Student: An exposed phenylalanine stands out in the helical site on this target, a post-transcriptional regulator from Bacillales. A 67-residue minibinder is modelled against it.

Target: MTIRYKELFDHVDVVLQSKLEEFHFLQYQSLTEEELWNYCIDRKWRKKEIASLSISEVVATIFDLTASEVLNYHRFVSHQALDLQSELAAVLFNSGNADI

Starting binder: MSEEDAKEIYRFALRNKFRIYLWKGELPSADILIEALVEAFRERGIDDPVPEEVIEEARERVEKARQ

The predicted pose of the binder on its target:
Amino acid sequence: MTIRYKELFDHVDVVLQSKLEEFHFLQYQSLTEEELWNYCIDRKWRKKEIASLSISEVVATIFDLTASEVLNYHRFVSHQALDLQSELAAVLFNSGNADI
Amino acid sequence: MSEEDAKEIYRFALRNKFRIYLWKGELPSADILIEALVEAFRERGIDDPVPEEVIEEARERVEKARQ
């Protein structure tokens, strides 16, 4: 799995870890550092030149994240993937275990 | 890492860790708070010293919370 904008990520890794500690304390223990990072890239900075963001901008964005917005985004992405997997599983189940 | 970048990162981590202590119903000393930051940063490979401004902010936040 590849970390997008790795140079910037490495500079703020500890910020992401600190924010993740907050979310885990608030009972969102399934959230990962990568999910926070990808949400920032895909939603918070979608119209920005990400490689040139200042550390101050990155820190401010991460500080204001809520667990619900990150979780809702990644549930949407996972729902699309799970819908495809569920359709495939239903096809395989019907094929391999058809009623007589 | 520049001095300004390190300051921003440490300040964020201080504010966030202090907030978590308060949510737990705890009030740490400034020393405990700074030691927790240093440990977390060392685990991520950051050996930069804690800026004096961040140490002073830790003391201020702890003192205000005692009032």

How do they meet?

Tutor: The binder's first helix runs past that residue, Phe63, and the target's Ile55, Ser18, Glu22 and Phe25. Its second helix lies by target Val14. Every structure and outcome here comes from prediction, with nothing measured in an assay. Each mutant is built from and compared with the reference, the best design so far.

Student: What happens with F12N and K24R?

Tutor: The mutant ranks far lower. In the binder's first helix, Phe12 lies against target Val15, Ser18, Lys19, Val59, Ile62 and Phe63, while Lys24 rests on Phe25. Small, polar asparagine may cover that mostly greasy patch poorly, but the mutant has no reliable pose to confirm this.

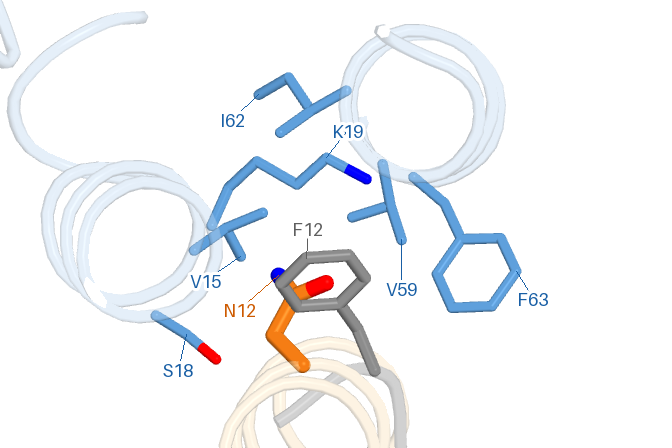
F12N laid onto the reference pose near target Val15, Val59 and Phe63, with the old side chain gray, the new orange and target residues blue. The close-ups each come from a single predicted structure, whose polar contacts are dashed; a bond that most other predictions lack is treated as absent in the text.

Student: And D5Y, I9T and W23F?

Tutor: They are predicted to diminish binding. Along the first helix, binder Asp5 touches target Ile55, Ile9 touches Val15 and Ile55, and Trp23 meets Glu22, Phe25 and Leu26. Threonine and phenylalanine offer less nonpolar surface than the residues they replace, which could matter, though the mutant's placement is uncertain.

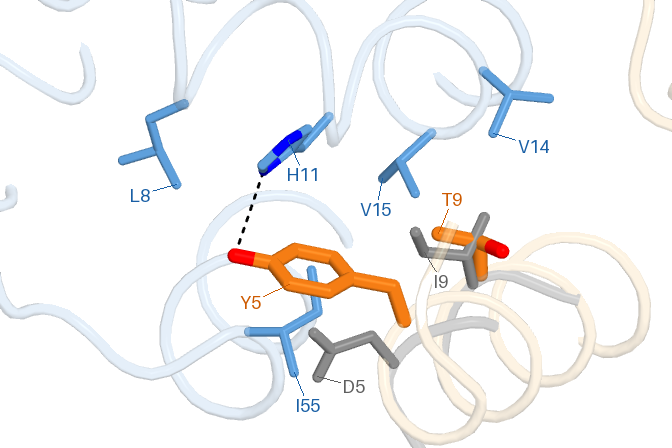
I9T and D5Y near target His11, Val15 and Ile55.

Student: What about D5M with E8Q?

Tutor: This pair ranks lower. It removes negative charges from the binder near target Ile55, with Glu8 only grazing that residue, Ser56 and Val59. No trustworthy pose emerges, and the old contacts don't explain the decline.

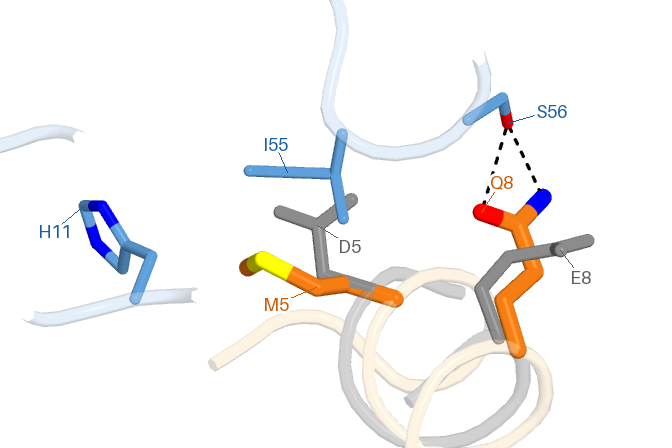
E8Q and D5M near target His11, Ile55 and Ser56.

Student: How do K24F and F41M fare?

Tutor: Expected binding is greatly diminished. Binder Lys24 leans on target Phe25, and Phe41, in the second helix, on Val14. A ring might seem a natural partner for Phe25, but the model cannot settle on a complex, and either edit could be responsible.

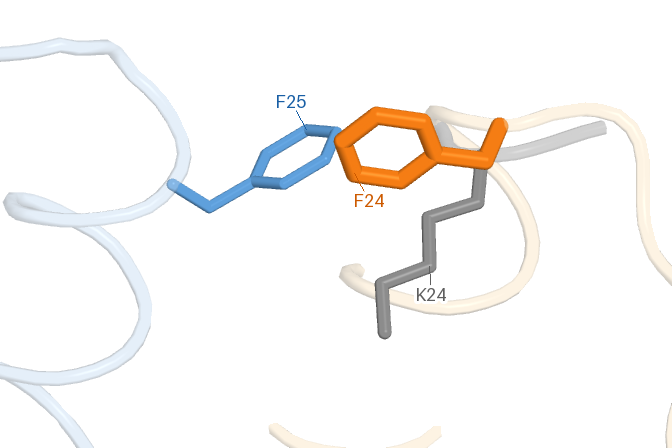
K24F laid onto the reference pose beside target Phe25.

Student: Suppose we take F12V and R19Y.

Tutor: That ranks far lower. Binder Arg19, in the first helix, forms a salt bridge with target Glu22 and touches Phe63, though it sits near the like-charged Lys19. Tyrosine cannot keep the bridge, and valine has less reach than Phe12. Both explanations are inferences, since the pose is unreliable.

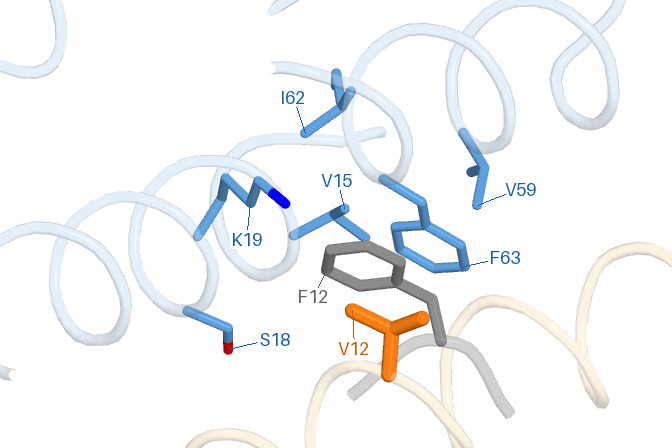
F12V near target Val15, Val59, Ile62 and Phe63.

Student: F12S together with I46E?

Tutor: A large drop in binding is predicted, with no dependable pose. Serine strips away the ring at binder position 12, and glutamate puts a charge where the loop residue Ile46 meets target Val14. Both plausibly cost nonpolar contact.

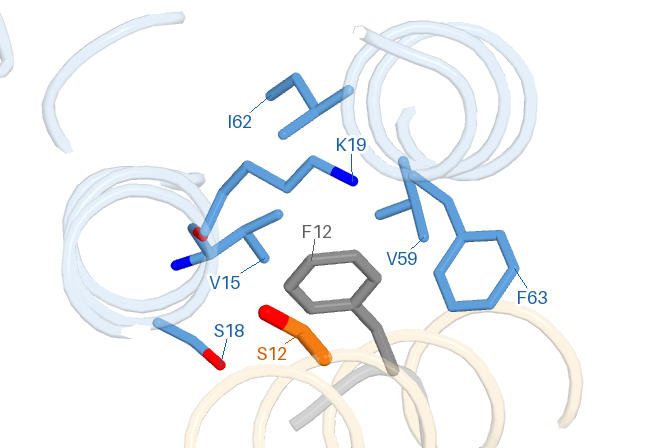
F12S laid onto the reference pose near target Val15, Val59 and Phe63.

Student: What do F12M, R15E and N16H do?

Tutor: They rank far lower. Binder Arg15 only brushes target Phe63, whereas Asn16 hydrogen-bonds to Ser18, including its backbone. With a ring removed, a charge reversed and a polar partner swapped in one stretch of helix, and no credible pose, the cause stays open.

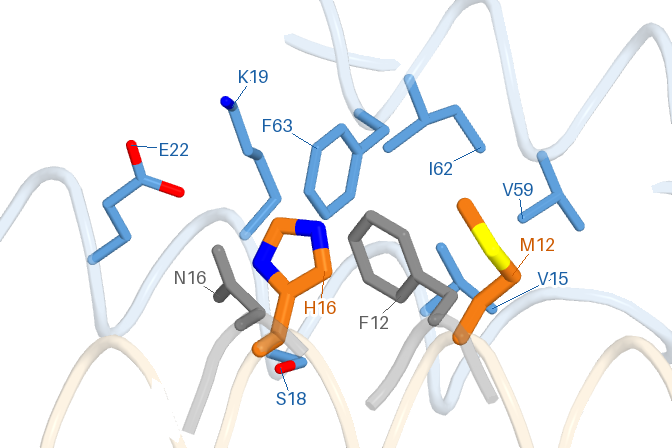
F12M and N16H near target Ser18, Glu22 and Phe63.

Student: And F41I with R44L?

Tutor: These are predicted to diminish binding sharply. Both sit in the binder's second helix against target Val14, and Arg44 also touches Gln17 and forms salt bridges with Asp13 and Glu33. Leucine cannot pair with those acids, but the complex is too uncertain to separate that from losing Phe41.

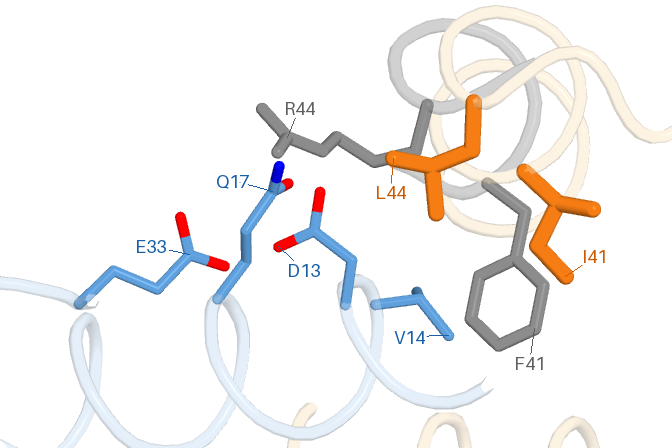
R44L and F41I near target Asp13, Val14, Gln17 and Glu33.

Student: What if F12N is paired with R19F?

Tutor: The mutant ranks far lower and has no convincing placement. The binder gives up both the Phe12 ring and the Arg19 charge facing target Glu22, and a new ring at 19 does not appear to compensate.

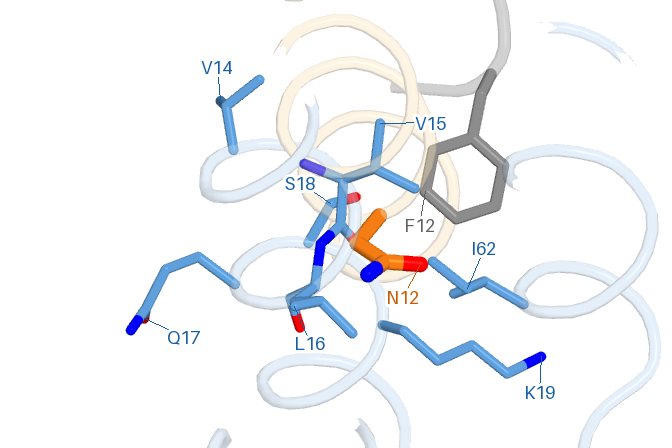
F12N laid onto the reference pose near target Val15, Ser18, Lys19 and Ile62.

Student: How about N16T and R19F?

Tutor: Predicted binding falls steeply. Binder Phe12 stays, but shorter threonine may miss target Ser18, and phenylalanine cannot form a salt bridge with Glu22. Without a firm pose, I can only suspect that these polar contacts help align the helix.

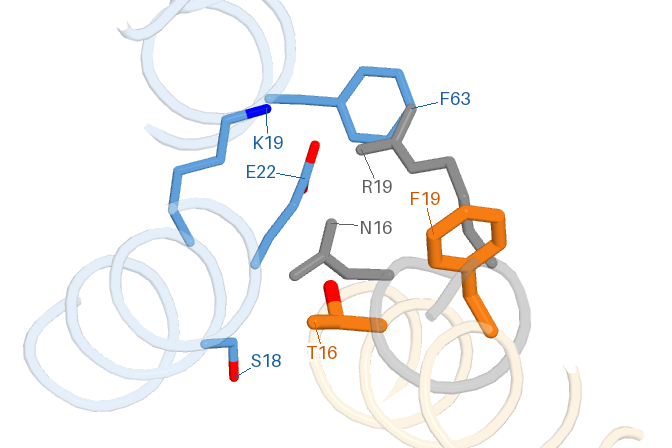
R19F and N16T near target Ser18, Lys19, Glu22 and Phe63.

Student: What comes of A13L and R44Q?

Tutor: This mutant ranks far higher and becomes the reference. In the binder's first helix, Ala13 hardly reaches target Ser18, whereas Leu13 packs against Val14. Gln44 still touches Val14 but gives up the salt bridges, and binder Glu8 now meets target Ser56. Better nonpolar cover of Val14 may outweigh the lost charge pairs, although neither edit is tested alone.

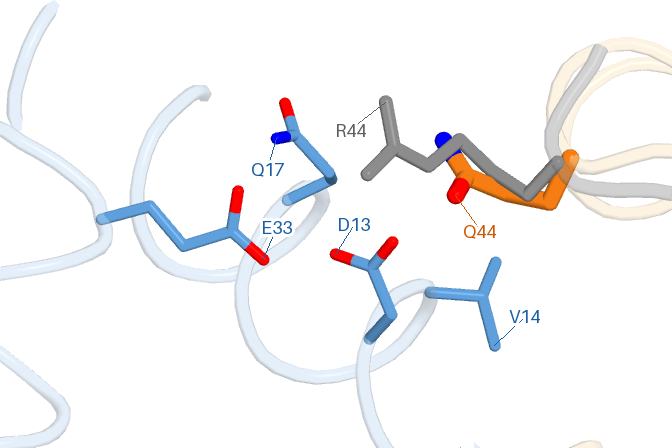
R44Q near target Asp13, Val14, Gln17 and Glu33.

Student: Then N16H, W23M and Q44R?

Tutor: They are predicted to boost binding, and all are carried forward with Leu13. Binder His16 hydrogen-bonds to target Glu22 as well as Ser18, and its ring meets Lys19 and Phe63. Met23 keeps tryptophan's partners, while the restored Arg44 regains the Asp13 salt bridge, so Gln44 seems dispensable. Binder Glu8 gains a hydrogen bond to target Ser56, though Ile9 and Phe12 lose touch with Val15. Histidine's mix of ring and polar atoms looks well suited here, but the credit is shared.

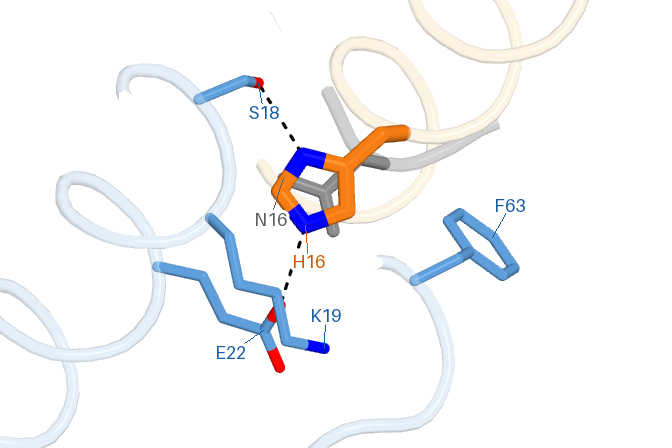
N16H near target Ser18, Lys19, Glu22 and Phe63.

Student: Where do R19M and A40L land?

Tutor: They rank lower. Binder Met19 trades contact with target Phe63 for Glu22 and removes the like-charge pairing with Lys19. In the second helix, Leu40 reaches target Val14 and Gln17, where alanine only skimmed Val14. Binder Met23 loses Glu22, but otherwise the contacts look favorable and don't explain the result.

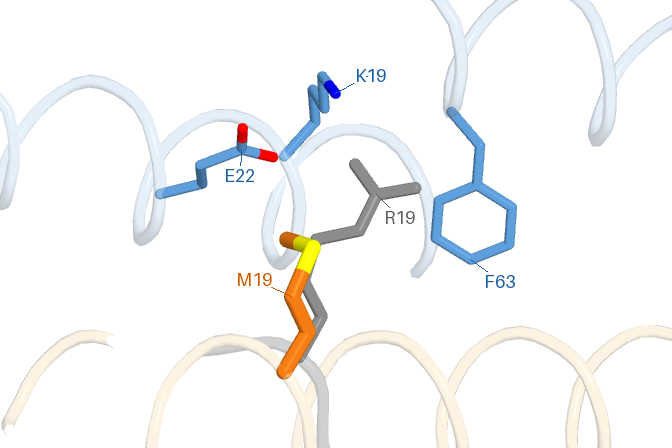
R19M near target Lys19, Glu22 and Phe63.

Student: What about D5E, I9Q and H16D?

Tutor: Binding is predicted to diminish greatly. Binder Glu5 still touches target Ile55, while Gln9 leaves it for Val15 and a hydrogen bond to the His11 backbone. Asp16 keeps a hydrogen bond to Ser18, but loses Phe63 and brings a negative charge close to Glu22. That repulsion is a likely contributor.

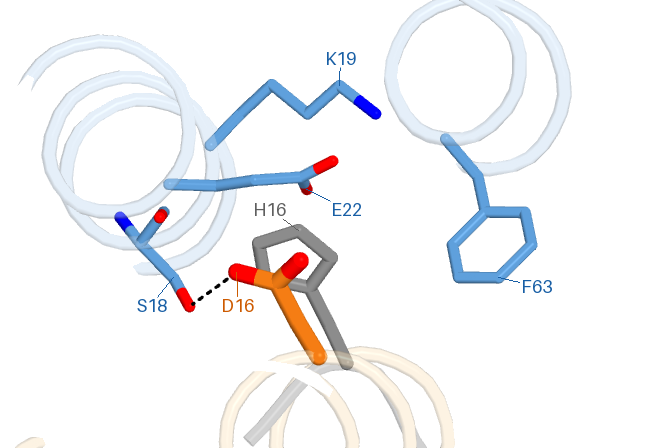
H16D near target Ser18, Lys19, Glu22 and Phe63.

Student: And I9V with K24N?

Tutor: The pair ranks far lower. Binder Val9 is just one carbon smaller than isoleucine, yet it only grazes target Ile55 and its neighbors. Asn24 still touches Phe25 but lacks lysine's length and charge. Either looser packing or the lost charge could account for the fall.

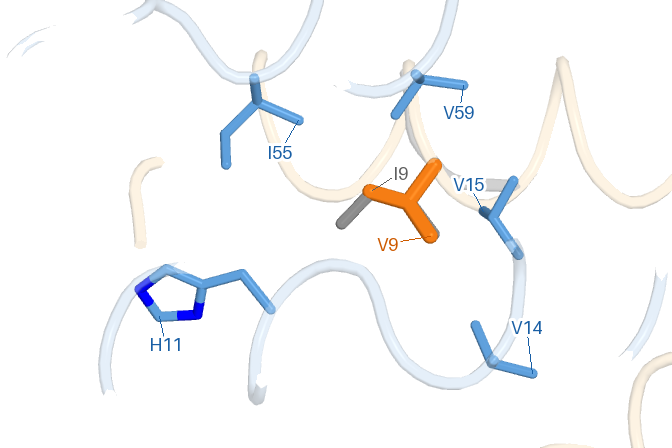
I9V near target Val14, Val15, Ile55 and Val59.

Student: How do M1W, F12Y and L13Y do?

Tutor: Expected binding is much diminished. At the binder's tip, Trp1 stays against target His11 and adds a hydrogen bond to its backbone. Tyr12 extends from Val59 to Ala60 and Phe63, and Tyr13 touches Ser18 as well as Val14. However, binder Glu8 loses target Ser56 entirely, so the added bulk may shift the helix unfavorably.

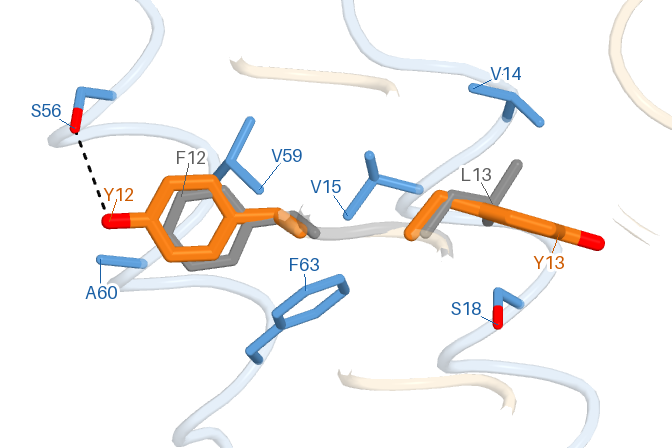
F12Y and L13Y near target Val14, Ser18, Val59 and Phe63.

Student: What happens with F12Q and I20L?

Tutor: The mutant ranks far higher and becomes the reference. Binder Phe12 by now packs only against target Val59, while Gln12 reaches Phe63 too. Further along the helix, Leu20 lies on Glu21 and Glu22, as isoleucine did. Some contacts go, including the hydrogen bond from binder Glu8 to target Ser56 and binder Arg19's packing against Phe63. Glutamine's flexible reach or leucine's greater preference for helices may help, but the contacts don't fully explain so large a gain.

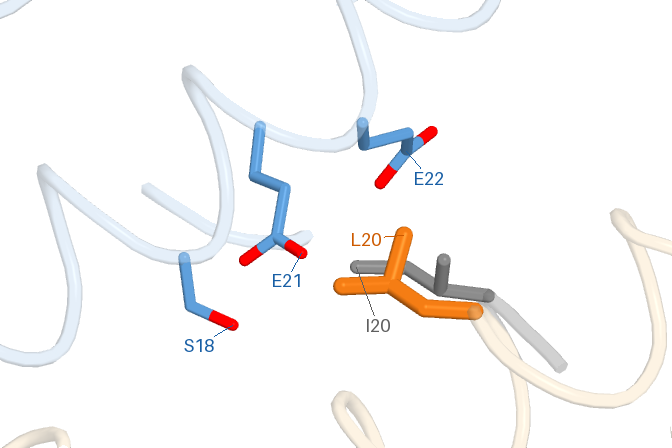
I20L near target Ser18, Glu21 and Glu22.

Student: Which design is best overall?

Tutor: That one, which carries F12Q, A13L, N16H, I20L and W23M. It ranks far higher than the start, and its interface is predicted with confidence.

Final binder: MSEEDAKEIYRQLLRHKFRLYLMKGELPSADILIEALVEAFRERGIDDPVPEEVIEEARERVEKARQ

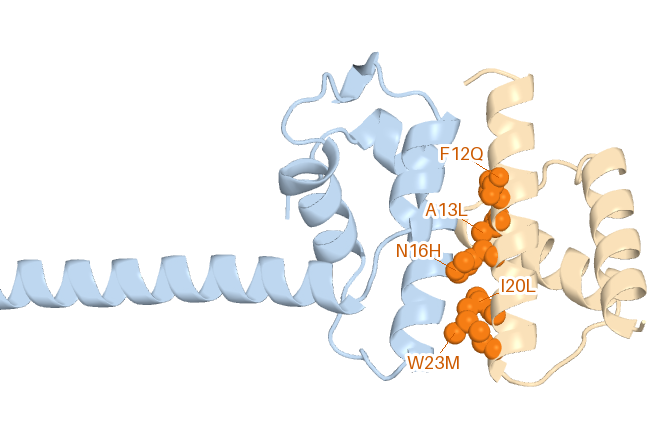
The final complex, with the target pale blue, the binder pale orange and side chains that differ from the start as orange spheres.

Student: So what does this target want from a binder?

Tutor: The predictions favor nonpolar cover of its greasy spots: binder Ile9 on target Ile55, Leu13 and Phe41 on Val14, and Met23 on Phe25 and Leu26. In the middle, they favor binder His16 hydrogen-bonding to target Ser18 and Glu22, with Leu20 alongside and Gln12 against Val59 and Phe63. Position 12 therefore need not be aromatic in this setting. Positive side chains face the target's acids, with binder Lys17 and Lys24 at Glu21 and Arg44 at Asp13.

They disfavor mutants with an acid at binder position 16, a smaller or polar residue at 9, a short side chain at 12, replacements for Arg19 or Lys24, or several bulky aromatics added together. Because the edits come in groups, each of these preferences remains an inference.